User: The target is a thioredoxin-dependent peroxiredoxin, an enzyme that reduces peroxides, and the binder is a 79-residue minibinder.

Target: MKLSDLRGQKVVLYFYPKDDTPGCTKEACSFRDSFAEFGRRGIKVLGVSLDDERSHRKFADKYKLPFTLLADTDHAVAEAYGVYGEKQFMGKKYMGVSRKTFLIDEQGKIKKVFDKVNVEEHADEVLKAF

Starting binder: GNEYEKEFEEIVEEFYKKYKKFLSSKMKKIKSEKTKDEKIDLLKDALLKELRKGKYSGDDSDGMDLVVDKVVKRFMKRQ

Structure prediction before any mutation:
Amino acid sequence: MKLSDLRGQKVVLYFYPKDDTPGCTKEACSFRDSFAEFGRRGIKVLGVSLDDERSHRKFADKYKLPFTLLADTDHAVAEAYGVYGEKQFMGKKYMGVSRKTFLIDEQGKIKKVFDKVNVEEHADEVLKAF
Amino acid sequence: GNEYEKEFEEIVEEFYKKYKKFLSSKMKKIKSEKTKDEKIDLLKDALLKELRKGKYSGDDSDGMDLVVDKVVKRFMKRQ
């Protein structure tokens, strides 16, 4: 699937750090559990991480994720959206993806950005804000 | 890599040295017919649970997930 195929479509573009980790799984499952409602409202859900296609397939198969996961292996999409940057663990720096969600209207205009995500309830947060 | 990769590598190697015996013990309990990827997934789950019982339970979860991934992959590579 190409992002250009979604013109004229309401889009939830959510970025997450890594496949098959506790927070990322809760977030993906919240979208899965509300997927019918997103469909009824004509809203497309896309997840983006730096993981490759093989990792995405395993993650989606394991948790029965019905929406597309995009493999941003060169971090170009994350950089374009300003979510790839410096992070820290135990005082040491590393480069990674911040958990952010972009609500994009039918014209491709960003309607809302979630800089803070409640992973257990994120699909509900998104549905309320669209 | 860049200087951030080298700084972060110090933590990854420290955790590898500290937990390699733990991973070896868990590896012995994994059925031999499991694929390499399935073994990696099981070891990552085990290590993450072990770290969350201890003093690392309050640390940045994204960084911890990355450390666990790198440590287990290093363990598998050094087998």

What is the site like?

Reply: It includes the target's loop and helix from P17 to K26, nearby K62 and Y63, the stretch from E86 to M95, and R99. Charged side chains surround nonpolar ones such as P22, F89, M90 and Y94. All structures and binding outcomes here are computed, not measured.

User: Does D41T/D60F/D69E make the starting binder stickier?

Reply: No, it is predicted to be less sticky. Binder T41 removes a like-charge pairing with target D20, and E69 keeps the salt bridge to target K18. But F60 gives up a hydrogen bond to target Y94 and only grazes P22. That trade may be the cost, though no mutation is isolated.

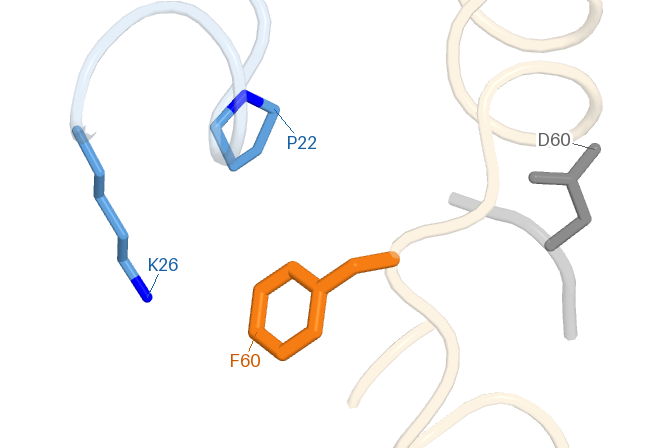
D60F near target P22 and K26, with the old binder overlaid on the new pose, the old side chain gray, the new one orange and target residues blue. In every panel, a dashed line is a polar contact in that particular model; the text goes by what most predictions agree on, which may be fewer bonds.

User: Would D69H/K70Q disrupt binding?

Reply: No, it enhances predicted binding and becomes the running best. Binder position 69 trades its salt bridge with target K18 for contact with D20 and T21, including a hydrogen bond to the D20 backbone. Q70 just brushes K18, and binder D41 gains a hydrogen bond to target Y63. Histidine plausibly fits this loop better, but the mutations share the credit.

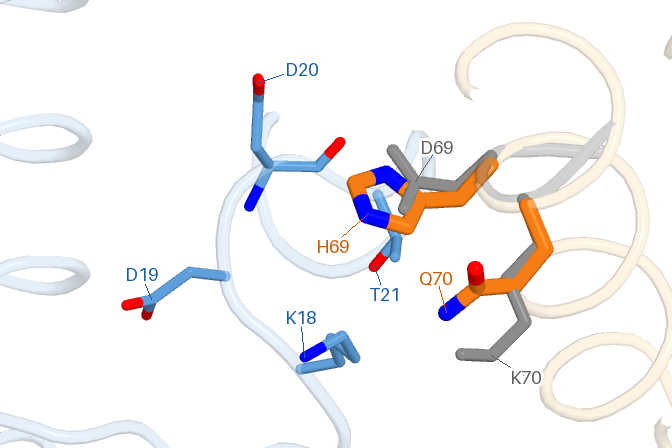
D69H/K70Q beside target K18, D19, D20 and T21, with the old binder overlaid on the new pose.

User: Is the interaction likely to be reinforced by adding D37E?

Reply: No, it is likely undermined in the model. The longer binder side chain forms a salt bridge with target K62 but also approaches negatively charged D20, and binder D41 loses its bond to Y63. Those costs may outweigh the new pairing.

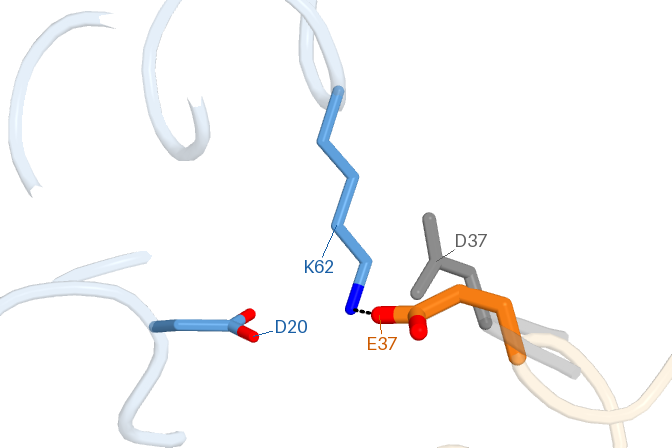
D37E with target D20 and K62.

User: Does the D37E/H69D variant weaken or strengthen the association?

Reply: It is predicted to weaken it. Binder E37 makes the same trade as before, while D69 still touches target T21 but loses histidine's hold on D20. Since D37E is unfavorable alone, the cost of removing histidine remains uncertain.

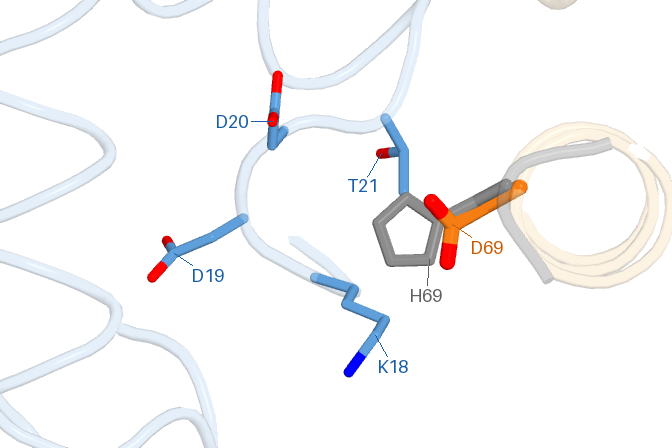
H69D beside target K18, D19, D20 and T21.

User: What happens to binding when the binder carries M64Q/L66G?

Reply: Predicted binding deteriorates sharply. Binder L66 lies against target K18 and Y94, whereas glycine loses both and scarcely reaches T21. Q64 still meets target F89, but is more polar than methionine. Lost nonpolar contact is a likely cause, and glycine may also loosen the binder's third helix.

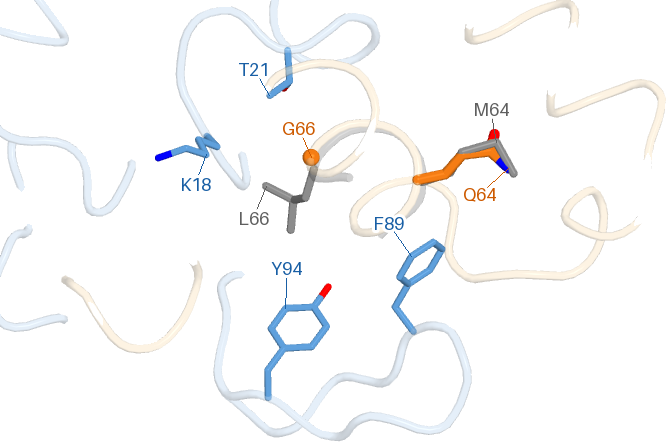
L66G/M64Q with target K18, T21, F89 and Y94.

User: Does Y4F/F15M/D37E make the binder stickier?

Reply: No, less sticky, by the prediction. Binder F4 keeps tyrosine's contacts with target E86, K93, Y94 and M95, but lacks the hydroxyl that bonds to E86. M15 still touches target M90. With the unfavorable D37E present, neither of the other mutations can be judged separately.

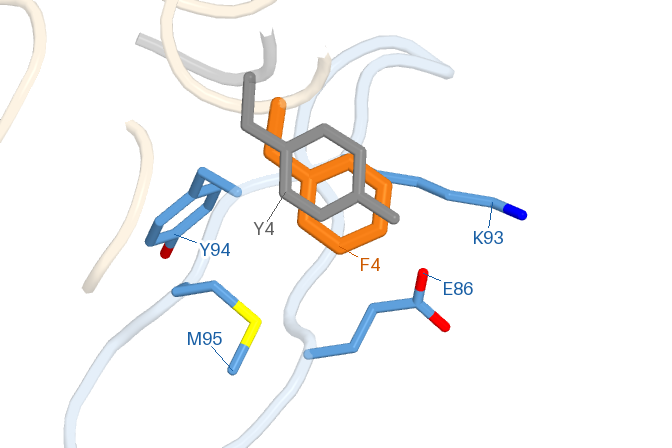
Y4F with target E86, K93, Y94 and M95.

User: Would F15W disrupt binding?

Reply: Yes, modeled binding suffers. The larger ring reaches target F89 as well as M90, but binder D59 loses contact with F89, and binder G63 loses its backbone hydrogen bond to Y94. Tryptophan may displace its neighbors, so extra bulk need not improve the fit.

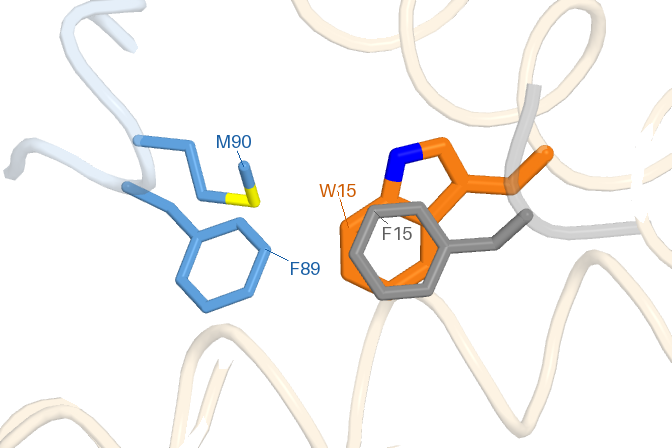
F15W with target F89 and M90.

User: Is the interaction likely to be reinforced by I11M/D59W/D62V?

Reply: No, the prediction is that it is severely undermined. Binder M11 shifts from target F89 to M90, and W59 covers both. V62 touches target P17, K18 and T21, but cannot make aspartate's salt bridges to K87 and R99. Losing that charge pairing is a plausible cause, though the other mutations may contribute.

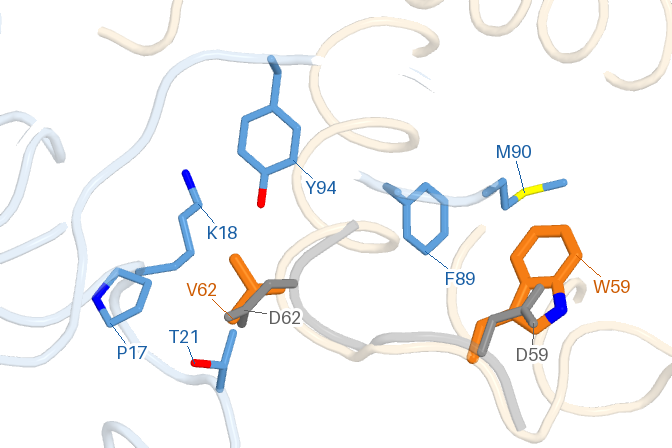
D62V/D59W with target P17, K18, T21, F89, M90 and Y94, with the old binder overlaid on the new pose.

User: Does the E7K/D59E/D65E variant weaken or strengthen the association?

Reply: It weakens the predicted association. Binder E7 rests against target K92, while K7 hardly meets K92 or K93, perhaps because their charges repel. E59 adds contact with target M90 and a hydrogen bond to its backbone, and E65 retains the contacts with P22 and G23. The blame cannot be pinned on one mutation.

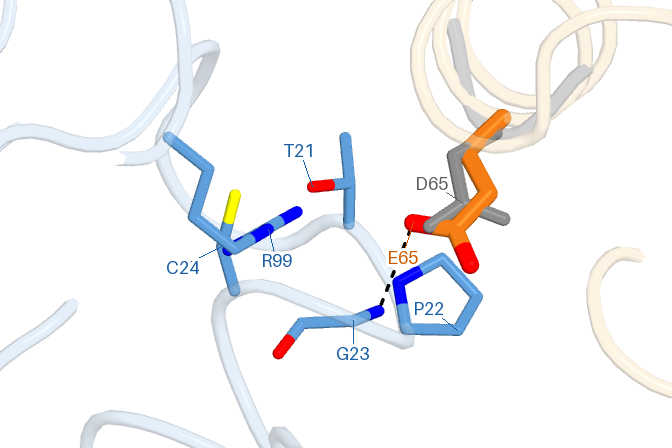
D65E with target T21, P22, G23, C24 and R99.

User: What happens to binding with D59L?

Reply: Predicted binding improves, making this the running best. In this binder loop, aspartate touches target F89, while leucine nestles against both F89 and M90. A moderately sized nonpolar side chain seems to suit that greasy pair, even though binder D60 and G63 lose their hydrogen bonds to target Y94.

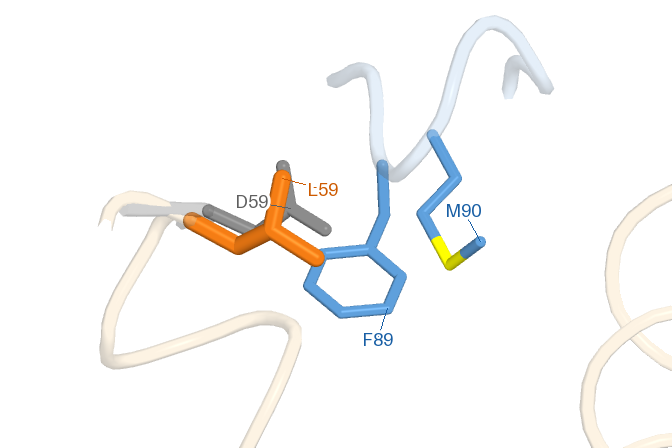
D59L with target F89 and M90.

User: Does D65E alone make this new binder stickier?

Reply: No, it is predicted to be far less sticky. Both acids touch target P22 and hydrogen-bond to the G23 backbone, and binder F8 loses contact with F89. The contacts do little to explain so large a drop. Perhaps the extra methylene fits poorly at the start of the target's helix.

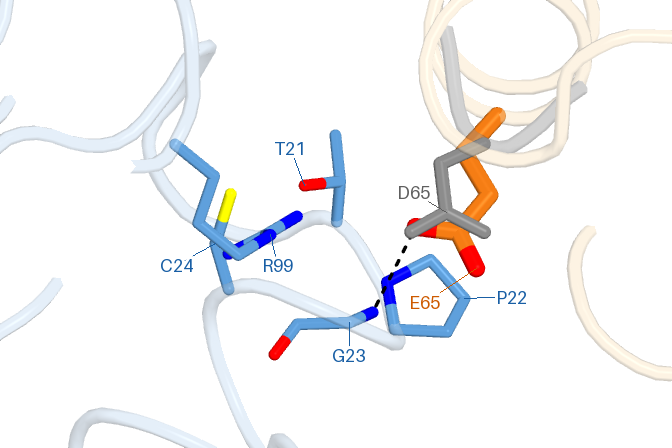
D65E with target T21, P22, G23, C24 and R99.

User: Would Y4D/L59W disrupt binding?

Reply: Yes, it is expected to. Binder D4 loses tyrosine's hydrogen bond to target E86 and its contact with M95, and puts a negative charge near E86. W59 touches the same F89 and M90 as leucine. Position 4 looks the likelier culprit, although tryptophan's bulk may also matter.

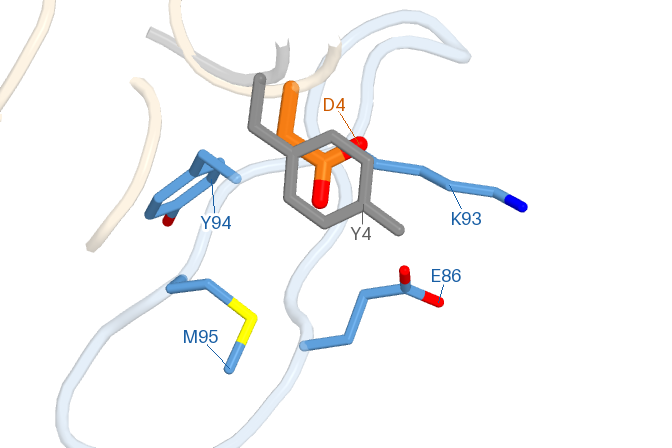
Y4D with target E86, K93, Y94 and M95.

User: Is the interaction likely to be reinforced by E10K?

Reply: No, the model leaves it about as it is. Binder E10 only skims target K92, and K10 has no lasting contact. Binder E7 gains a salt bridge with K92, which may compensate. The running best keeps E10.

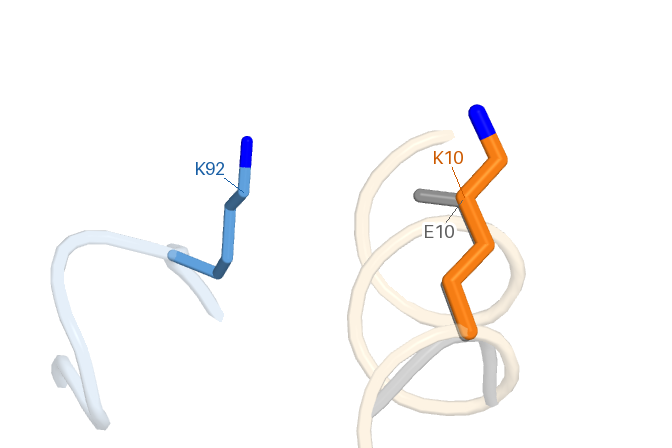
E10K near target K92.

User: Does the E7F/F8M/D65E variant weaken or strengthen the association?

Reply: It greatly weakens the computed association. Binder F7 reaches target F89, K92 and Y94, but M8 abandons the contacts F8 makes with F89 and Y94. Binder Y4 also loses E86 and K93. E65 keeps its contacts, yet D65E alone gives a large drop, so the other mutations' effects are unclear.

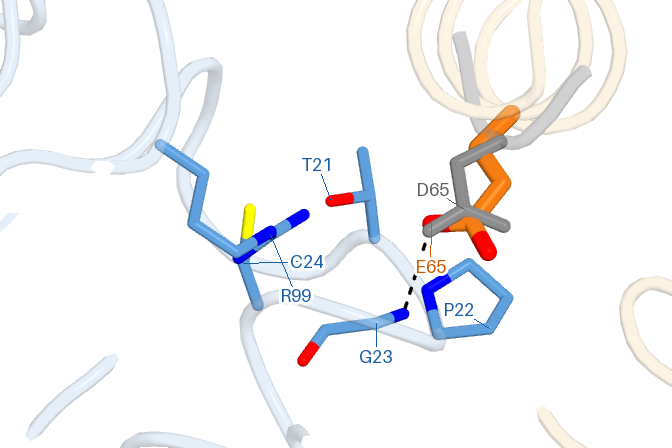
D65E with target T21, P22, G23, C24 and R99.

User: What happens to binding when the binder carries K26Q?

Reply: Predicted binding stays about level. Neither lysine nor glutamine at this spot in the binder's first helix makes sustained contact with the target, which probably explains the indifference. The mutation is not kept.

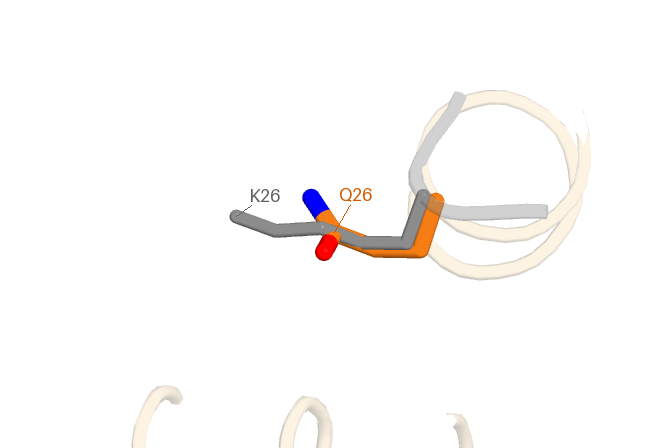
K26Q on the binder, with no target residue close enough to be drawn.

User: Does E10K/I11V/K36R make the binder stickier?

Reply: No, about equally sticky in the prediction. Binder V11 keeps target F89 and K92 but lacks isoleucine's reach to M90, while K10 and R36 make no stable contact. The smaller side chain seems tolerated, but the running best is unchanged.

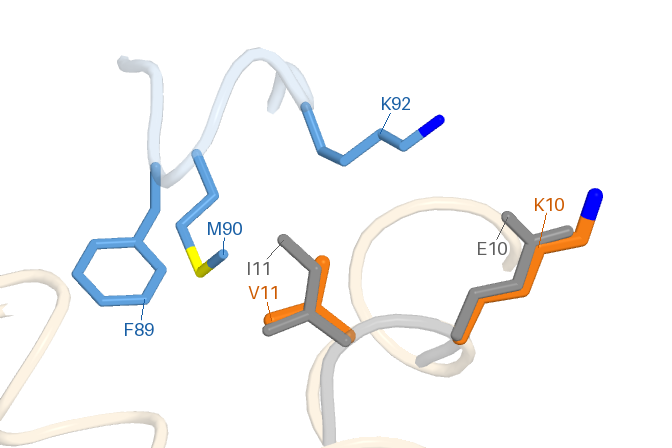
I11V/E10K with target F89, M90 and K92.

User: Would I11V/D45E/S61P disrupt binding?

Reply: No, it enhances modeled binding, and all three mutations enter the running best. Binder V11 again lets go of target M90. E45 forms a salt bridge with target K26, where aspartate has no steady contact. P61, like serine, stays off the target but might stabilize the start of the third helix, where binder D65 gains a hydrogen bond to target T21. Since I11V appears in a neutral variant, the other two are likelier contributors, though neither is isolated.

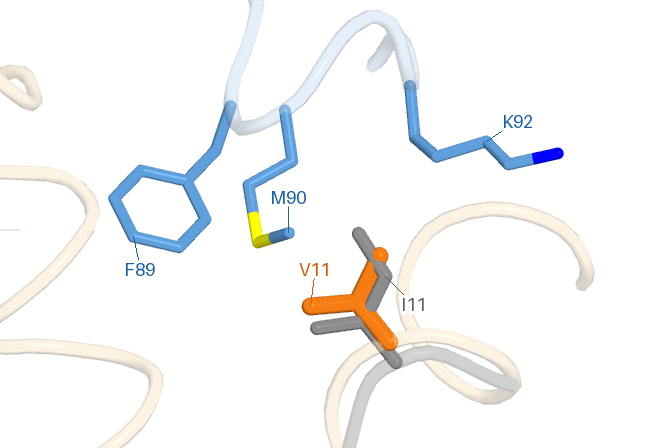
I11V with target F89, M90 and K92.

User: Is the interaction likely to be reinforced by L48D/D62N?

Reply: No, it is likely undermined, with a large predicted loss. Binder D48 still touches target P22, but sets a charge against that nonpolar ring. N62 reduces the salt bridge with target R99 to a hydrogen bond, and binder E45 loses its pairing with target K26. Either mutation could be responsible.

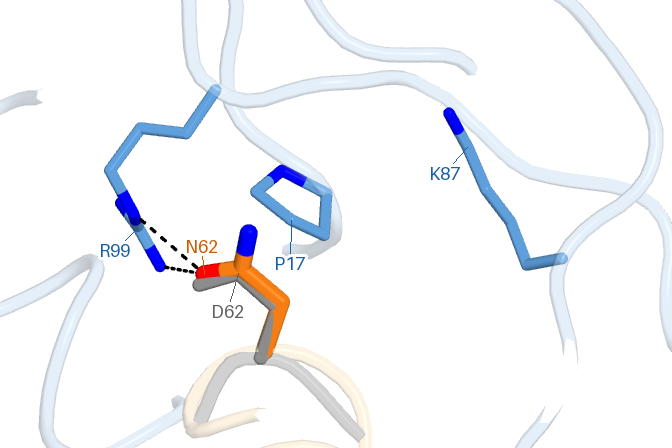
D62N with target P17, K87 and R99.

User: Which design comes out best overall?

Reply: The one carrying I11V/D45E/D59L/S61P/D69H/K70Q. It is predicted to bind far better than the start, with a confidently modeled interface.

Final binder: GNEYEKEFEEVVEEFYKKYKKFLSSKMKKIKSEKTKDEKIDLLKEALLKELRKGKYSGLDPDGMDLVVHQVVKRFMKRQ

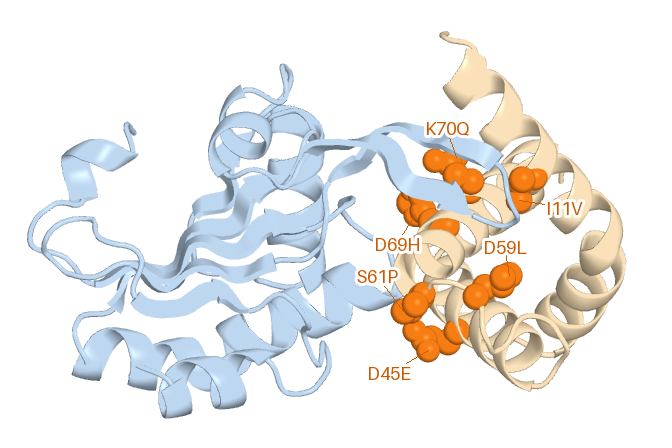
The whole final complex, with the target pale blue, the binder pale orange and side chains that differ from the start as orange spheres.

User: What does this target want from a binder?

Reply: The predictions favor nonpolar cover for target F89, M90 and Y94, supplied by binder F8, V11, F15, Y56, L59, M64, L66 and V67. Leucine at 59 is the clearest single gain. Binder Y4 adds a ring against target K93 to M95 and a hydroxyl for E86, while L48 covers target P22.

On the polar side, they favor short acids at binder 62 and 65, near target R99 and T21 to G23. They also favor histidine at 69 against target D20 and T21, and glutamate at 45 facing target K26, though both arrive with other mutations. Binder positions 10, 26 and 36 appear tolerant of the changes tried.

They argue most directly against lengthening binder D37 or D65 to glutamate, or enlarging F15 to tryptophan. Less certainly, because the evidence comes from combined mutations, they argue against removing the charge at 62, putting acids at 4 or 48, or stripping the side chain from 66.